# Edits to a minibinder against a SinR family protein

The target was a SinR family protein from Pseudomonadota.

Target sequence, possibly a single domain: MANNLHISYDLMDPGQNYDAVIKAIKGLGSWAKVHKSFWYVNSKHSAGEARDIVWRAMDRNDKLYVVDATNNVAAWQNLSDEVSDHIRDQWSK

Starting binder sequence: SLEGLNERERILVLIEQAQQEFAPYHAALVEKYAGDSAAMMDLGVARDLAEEFFDLLREHALNGRVTEAQARRYIRRFLRRQMGQ

Here is the predicted structure of the unmutated complex.
């Protein structure tokens, strides 16, 4: 069973390499972008490991928050069908 | 035209112009890949990333934290990465 991670961030420099941050998050596992700056990832990594991996791509003045919501519940409103279906499919894996 | 605008106002216009350039590009891809769930999720990431970038640049412009030269450079680099591969 993998972990249900929620990843939220603030990127503080419009000149930084956003693609590197995106690549780091996508590399954690089976991802869905829930809304701006907020991701769901079904990941083999712990919250702390995921934080370390993503932080390497970020700038020192950015903000990063990772929550492991495994064995808990999620609810949402007004997300796309693609994102909703992905979260439902992955949450129990 | 940017004539008669102060630096902050010119930067805000440049951001709007960049958003207007990105939007039809993204919309065309959404139409092309309709029904492809993986592609649609990637297109959602790209749309959100653009909105995040433009919002952040706008915030810097309103707070005097970016010059017009910097904003032009950041916008060009961003659009090239997202649209030019």
């Amino acid at each position: 069973m993998a972990n249900n991670l929620h990843i939220s961030y603030d990127l503080m420099d419009p000149g930084q390499n956003y693609d590197a941050v995106i690549k780091a998050i996508k590399g954690l596992g089976s991802w869905a972008k829930v809304h701006k700056s907020f991701w769901y990832v079904n990941s083999k990594h712990s919250a702390g490991e995921a934080r370390d991996i993503v932080w390497r791509a970020m700038d020192r003045n950015d903000k990063l928050y990772v929550v492991d919501a495994t064995n808990n519940v999620a609810a949402w409103q007004n997300l796309s069908d693609e994102v909703s279906d992905h979260i439902r499919d992955q949450w129990s894996k | 035209s940017l004539e008669g605008l102060n630096e902050r106002e010119r930067i805000l216009v440049l951001i709007e112009q960049a958003q207007q350039e990105f939007a039809p590009y993204h919309a065309a891809l959404v139409e092309k890949y309709a029904g492809d769930s993986a592609a649609m999720m990637d297109l959602g990431v790209a749309r959100d990333l653009a909105e995040e970038f433009f919002d952040l640049l706008r915030e810097h412009a309103l707070n005097g934290r970016v010059t017009e030269a910097q904003a032009r450079r950041y916008i060009r680099r961003f659009l090239r990465r997202q649209m030019g591969q």

All structures and changes in binding described here were predicted by a computational model, and none was measured.

## Around the target's Pro14 loop, Lys26 and Glu82

Trial 1 made the edit p.Tyr74Ile in binder helix 3, where the tyrosine rested against target Pro14 and Gly15. The edit was computed to be neutral, so the starting design remained the incumbent, the best design so far. Isoleucine covered the same loop residues, suggesting that this contact did not require an aromatic ring.

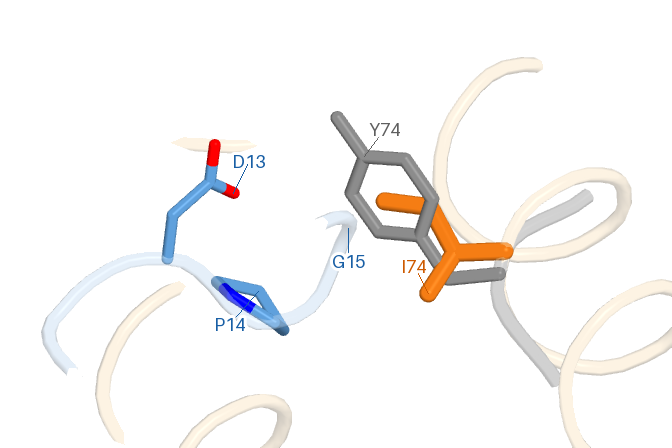
The edit p.Tyr74Ile, with the old side chain in gray, the new one in orange, and target Asp13, Pro14 and Gly15 in blue. Throughout, dashed lines are the polar contacts of just the one model drawn; only those that persist from model to model count as bonds in the text.

In trial 2, p.Leu56Val shortened a helix 2 side chain that lay across target Met12, Asp13 and Pro14. It was computed to be unfavorable and was dropped. Valine reached only Pro14, and binder Glu52 stopped packing against target Lys36. The shorter, β-branched side chain probably left part of the loop uncovered.

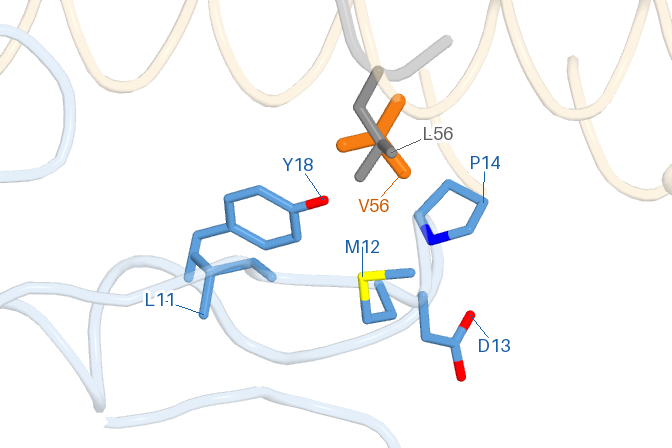
The edit p.Leu56Val beside target Leu11, Met12, Asp13, Pro14 and Tyr18.

Trial 3, p.Arg77Leu, replaced a helix 3 arginine that only grazed target Gly15. The computed effect was neutral, and the incumbent stood. Leucine made no lasting contact with the target, but there had apparently been little to lose.

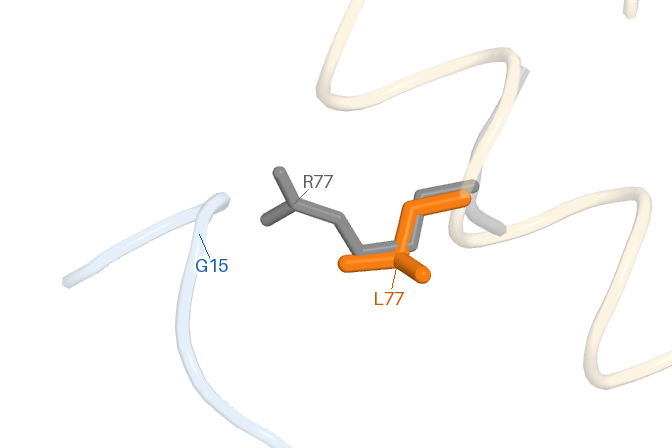
The edit p.Arg77Leu near target Gly15.

Binder Asp42, in helix 2, formed a salt bridge with target Lys26 and leaned on target Trp31. Its replacement in trial 4, p.Asp42Ala, was computed to be unfavorable and was set aside. Alanine lost the bridge and scarcely reached Trp31; either loss could have contributed.

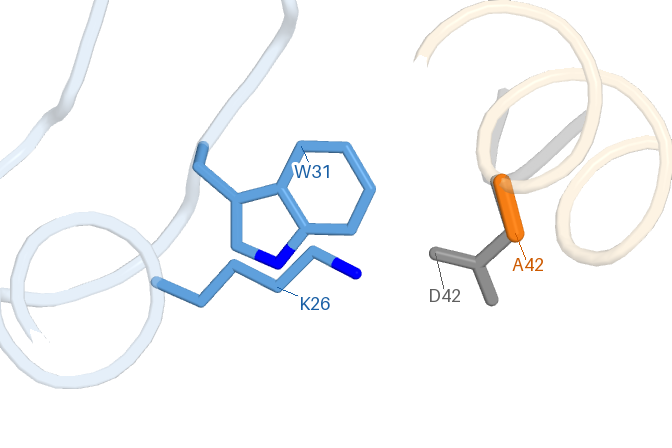
The edit p.Asp42Ala with target Lys26 and Trp31.

Trial 5 introduced p.Ser37Pro early in helix 2, where serine brushed target Glu82. This was computed to be neutral and was not retained. Proline, often tolerated near the start of a helix, kept the marginal contact. Binder Arg81 gained packing and a salt bridge with target Asp19, without evident benefit.

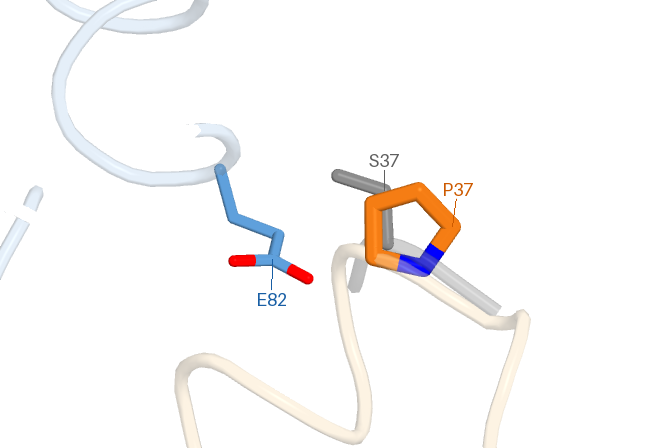
The edit p.Ser37Pro near target Glu82.

With p.Asp42Phe, trial 6 put an aromatic ring in place of the aspartate that met target Lys26 and Trp31. The computed result was unfavorable, and aspartate stayed. Phenylalanine lay against Trp31 but could form no salt bridge. Binder Asp48 gained packing with target Lys33, while binder Met41 and Leu49 lost it with target Trp31 and Tyr18, respectively. Bulk apparently could not substitute for charge.

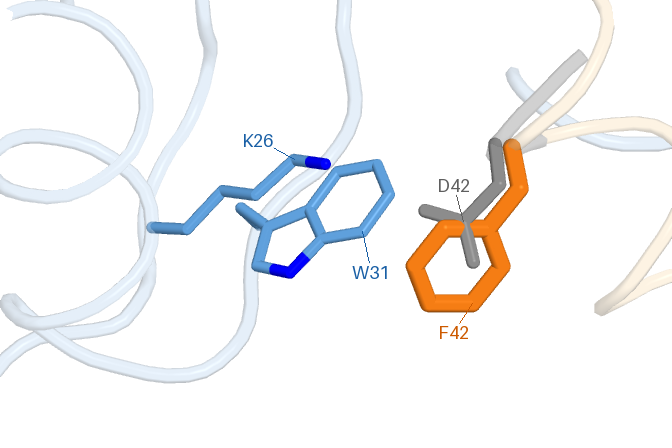
The edit p.Asp42Phe with target Lys26 and Trp31.

In trial 7, p.Asp42Glu added a methylene group to the same acid, the partner of target Lys26 and Trp31. The edit was computed to be favorable, and this design became the incumbent. Glutamate preserved both the bridge and the packing, although binder Glu51 ceased to pack against target Lys36. The contacts alone did not explain the gain; the longer reach may have allowed a less strained ion pair.

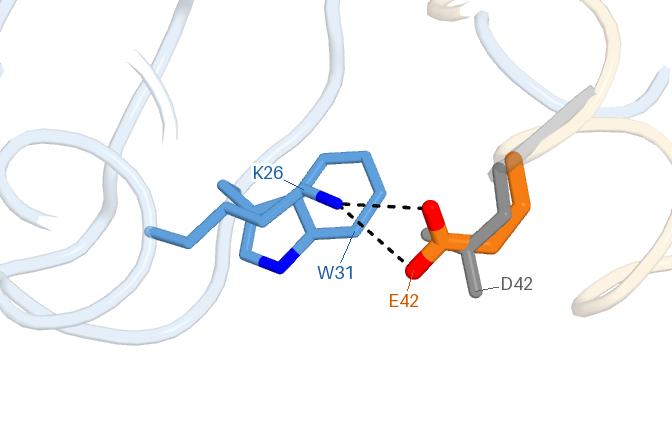
The edit p.Asp42Glu with target Lys26 and Trp31.

## Binder helices 1 and 3, and target Asp19

Trial 8, p.Gln70Glu, placed a charge on helix 3, where glutamine had no stable target partner. It was computed to be neutral against the Glu42 incumbent and was left behind. Glutamate found no partner either, probably lying too far away to matter.

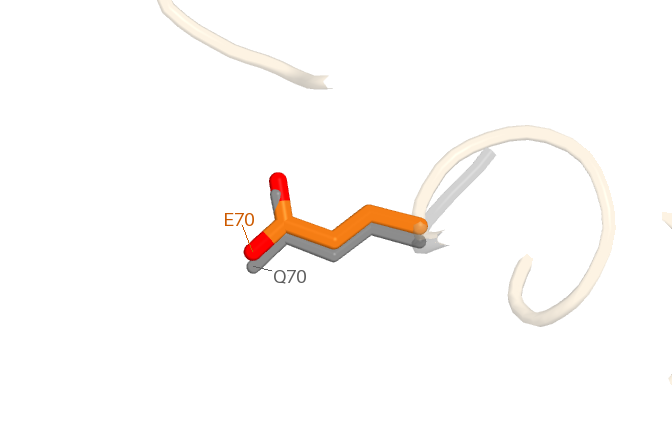
The edit p.Gln70Glu, with no target residue close enough to show.

Binder Glu31, in helix 1, also stood clear of the target. Trial 9 trimmed it with p.Glu31Ala, for a neutral computed outcome that left the incumbent in place. Alanine remained outside the interface, and its preference for helices brought no apparent advantage.

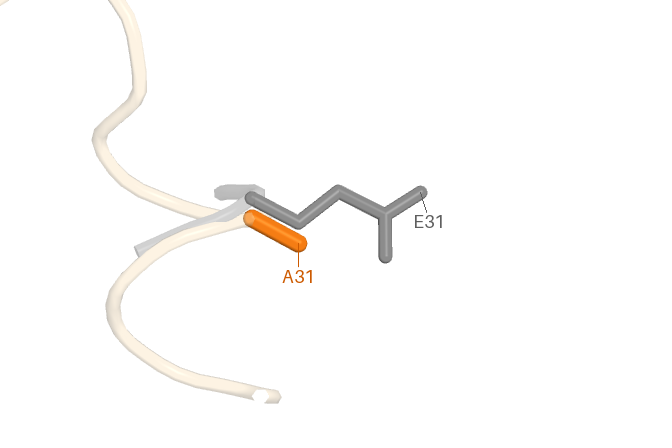
The edit p.Glu31Ala, with no target residue nearby.

Trial 10 made p.Gln82Arg near the end of helix 3. The glutamine had hydrogen-bonded to target Asp19 in the starting design but only skimmed it in the incumbent. Arginine was computed to be favorable and was carried forward with Glu42. It formed a salt bridge with Asp19, and binder Asp48 gained packing against target Lys33. Turning a tenuous contact into a pair of opposite charges was the likely benefit.

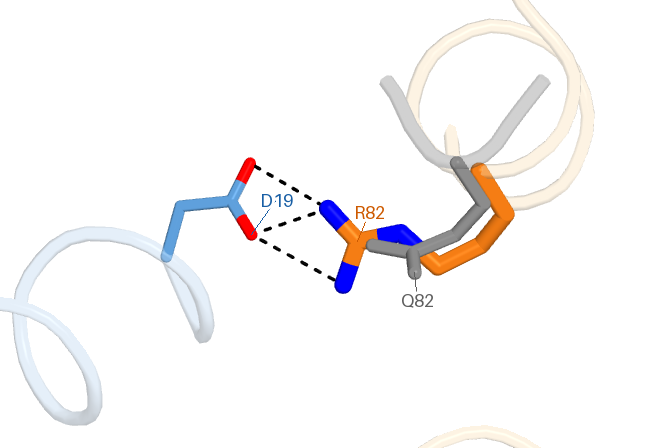
The edit p.Gln82Arg with target Asp19.

## Along the target's Met12 loop and Lys33 strand

In trial 11, p.Leu56Asn substituted a polar amide for the leucine covering target Met12, Asp13 and Pro14. Computed to be unfavorable, it was discarded. Asparagine still met Pro14 and made hydrogen bonds to the target's Leu11 backbone and Tyr18, but, like valine, it gave up Met12 and Asp13. The new bonds probably could not repay the lost packing and the cost of stripping water from an amide.

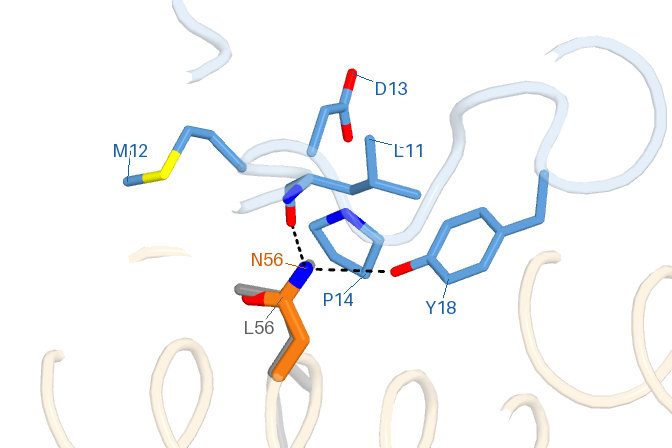
The edit p.Leu56Asn among target Leu11, Met12, Asp13, Pro14 and Tyr18.

Trial 12 brought p.Asp48Tyr to helix 2. The aspartate lay against target Lys33 and Lys36, with a salt bridge to the former and a hydrogen bond to the latter's backbone. The exchange was computed to be favorable, and Tyr48 joined Glu42 and Arg82 in the incumbent. Tyrosine surrendered those polar bonds but stretched along target Lys33, Val34, His35 and Lys36. Binder Met41 also gained packing with target Val83, as did binder Glu52 with target Tyr9. Broader coverage probably outweighed the lost bridge, perhaps because Glu52 already balanced the charge of Lys33.

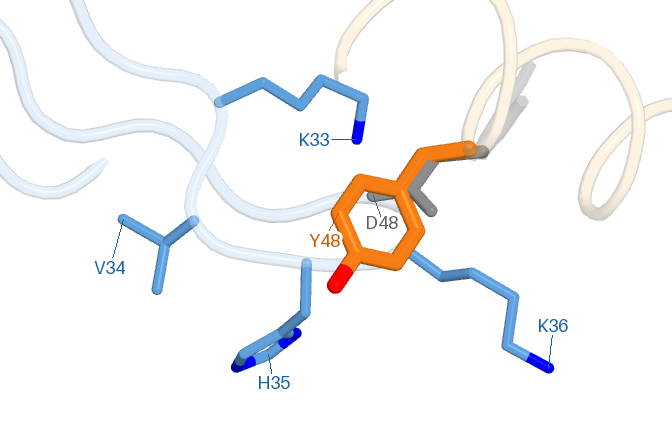
The edit p.Asp48Tyr alongside target Lys33, Val34, His35 and Lys36.

Trial 13, p.Ala34Lys, altered a binder loop residue that had no persistent contact with the target. The change was computed to be neutral and was not adopted. Lysine likewise engaged nothing on the target, and presumably faced solvent.

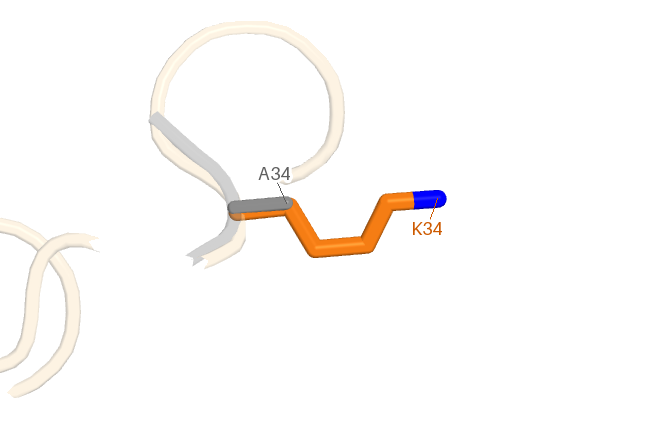
The edit p.Ala34Lys, with no target residue within drawing distance.

## Around the target's Tyr18, Glu82 and Pro14

Binder Leu49, in helix 2, nestled against target Tyr18 and Ile22. Enlarging it with p.Leu49Tyr in trial 14 was computed to be neutral, so leucine remained. Tyrosine kept that packing and added a hydrogen bond to the Tyr18 backbone, while binder Arg81 reached target Asn17. However, binder Glu52 lost its hydrogen bond and packing with target Tyr9, and binder Phe53 parted from Tyr18. Gains and losses may have cancelled.

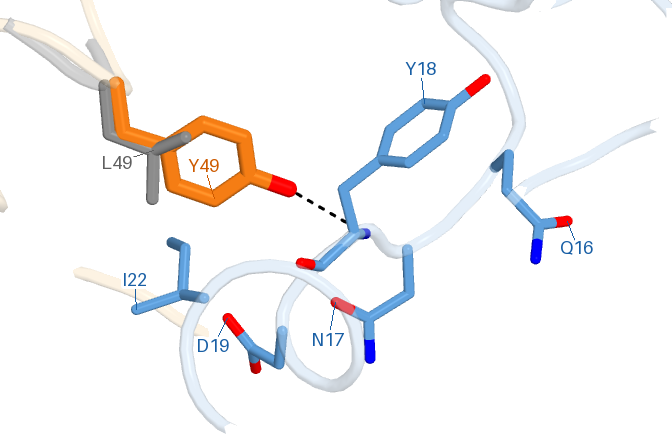
The edit p.Leu49Tyr with target Gln16, Asn17, Tyr18, Asp19 and Ile22.

Trial 15 applied p.Met40Gln to a helix 2 methionine resting on target Glu82. The computed outcome was neutral, and the incumbent was unchanged. Glutamine held the same contact, although binder Leu49 lost its packing against target Tyr18. A flexible side chain of similar length seemed sufficient here, even a polar one.

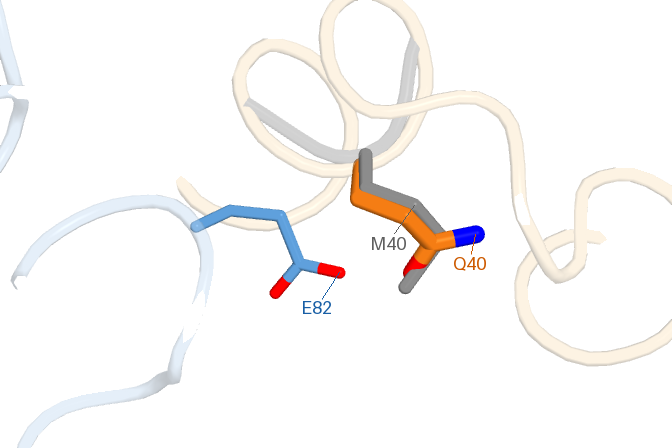
The edit p.Met40Gln beside target Glu82.

In trial 16, p.Tyr74His exchanged the ring lying on target Pro14 and Gly15 for a smaller one. Histidine was computed to be neutral and was not kept. Like isoleucine, it maintained those contacts, which suggested that this patch accepted varied shapes.

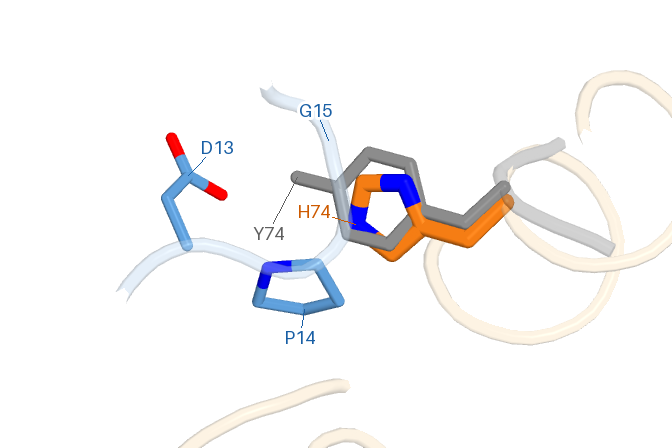
The edit p.Tyr74His with target Asp13, Pro14 and Gly15.

Trial 17, p.His60Tyr, changed a helix 2 histidine that hydrogen-bonded to the backbone of target Met12 and sat against target Pro14. The edit was computed to be neutral, leaving the incumbent as it was. Tyrosine reproduced both interactions, so either ring, each bearing a hydrogen-bond donor, appeared to serve.

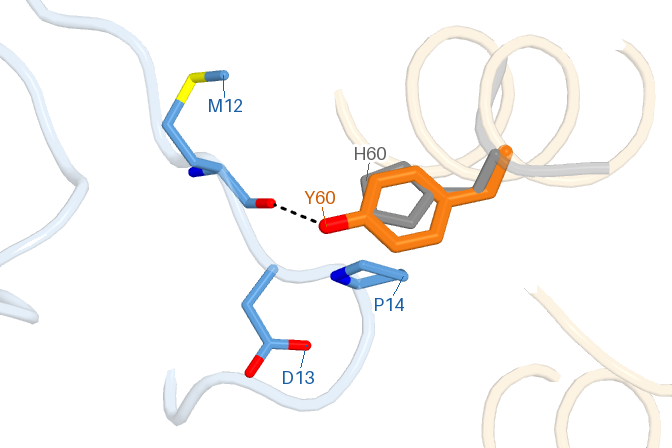
The edit p.His60Tyr with target Met12, Asp13 and Pro14.

## The interface as a whole

The best design was the one from trial 12, carrying p.Asp42Glu, p.Asp48Tyr and p.Gln82Arg. It was computed to be far more favorable than the starting design, and its interface was predicted with confidence.

Final binder sequence: SLEGLNERERILVLIEQAQQEFAPYHAALVEKYAGDSAAMMELGVARYLAEEFFDLLREHALNGRVTEAQARRYIRRFLRRRMGQ

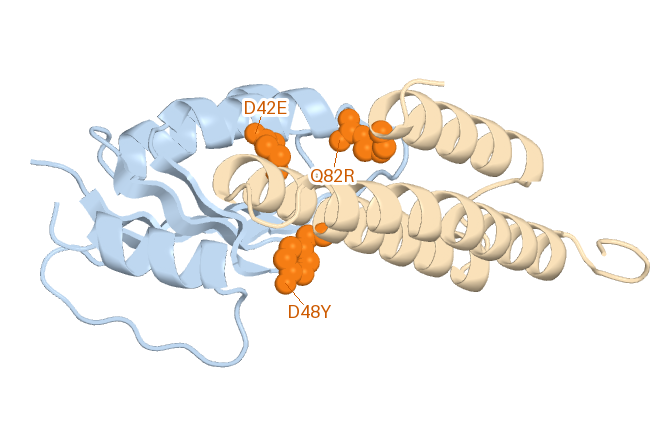
The final complex, with the target in pale blue, the binder in pale orange and the side chains that differ from the start as orange spheres.

Binder helix 2 carried most of the modelled interface. Its Met41 and Val45 covered the surface around target Trp31, its Leu49 and Phe53 met target Tyr18, and its Glu52 and Asp55 paired with target Lys33 and Lys36, respectively. Of these, only Leu49 was edited, so the importance of the others was inferred from contacts alone.

The predictions favored an acid at binder position 42 facing target Lys26, preferably glutamate, and arginine at 82 facing target Asp19. They also favored a broad tyrosine ring at 48, along target Lys33 to Lys36, and leucine's nonpolar reach at 56, across target Met12 to Pro14. They disfavored removing the charge at 42, or placing a shorter or polar side chain at 56. Binder positions 40, 49, 60 and 74 tolerated the replacements tried, all of which preserved their own contacts, while edits at 31, 34, 37, 70 and 77, at or beyond the rim, offered no predicted gain.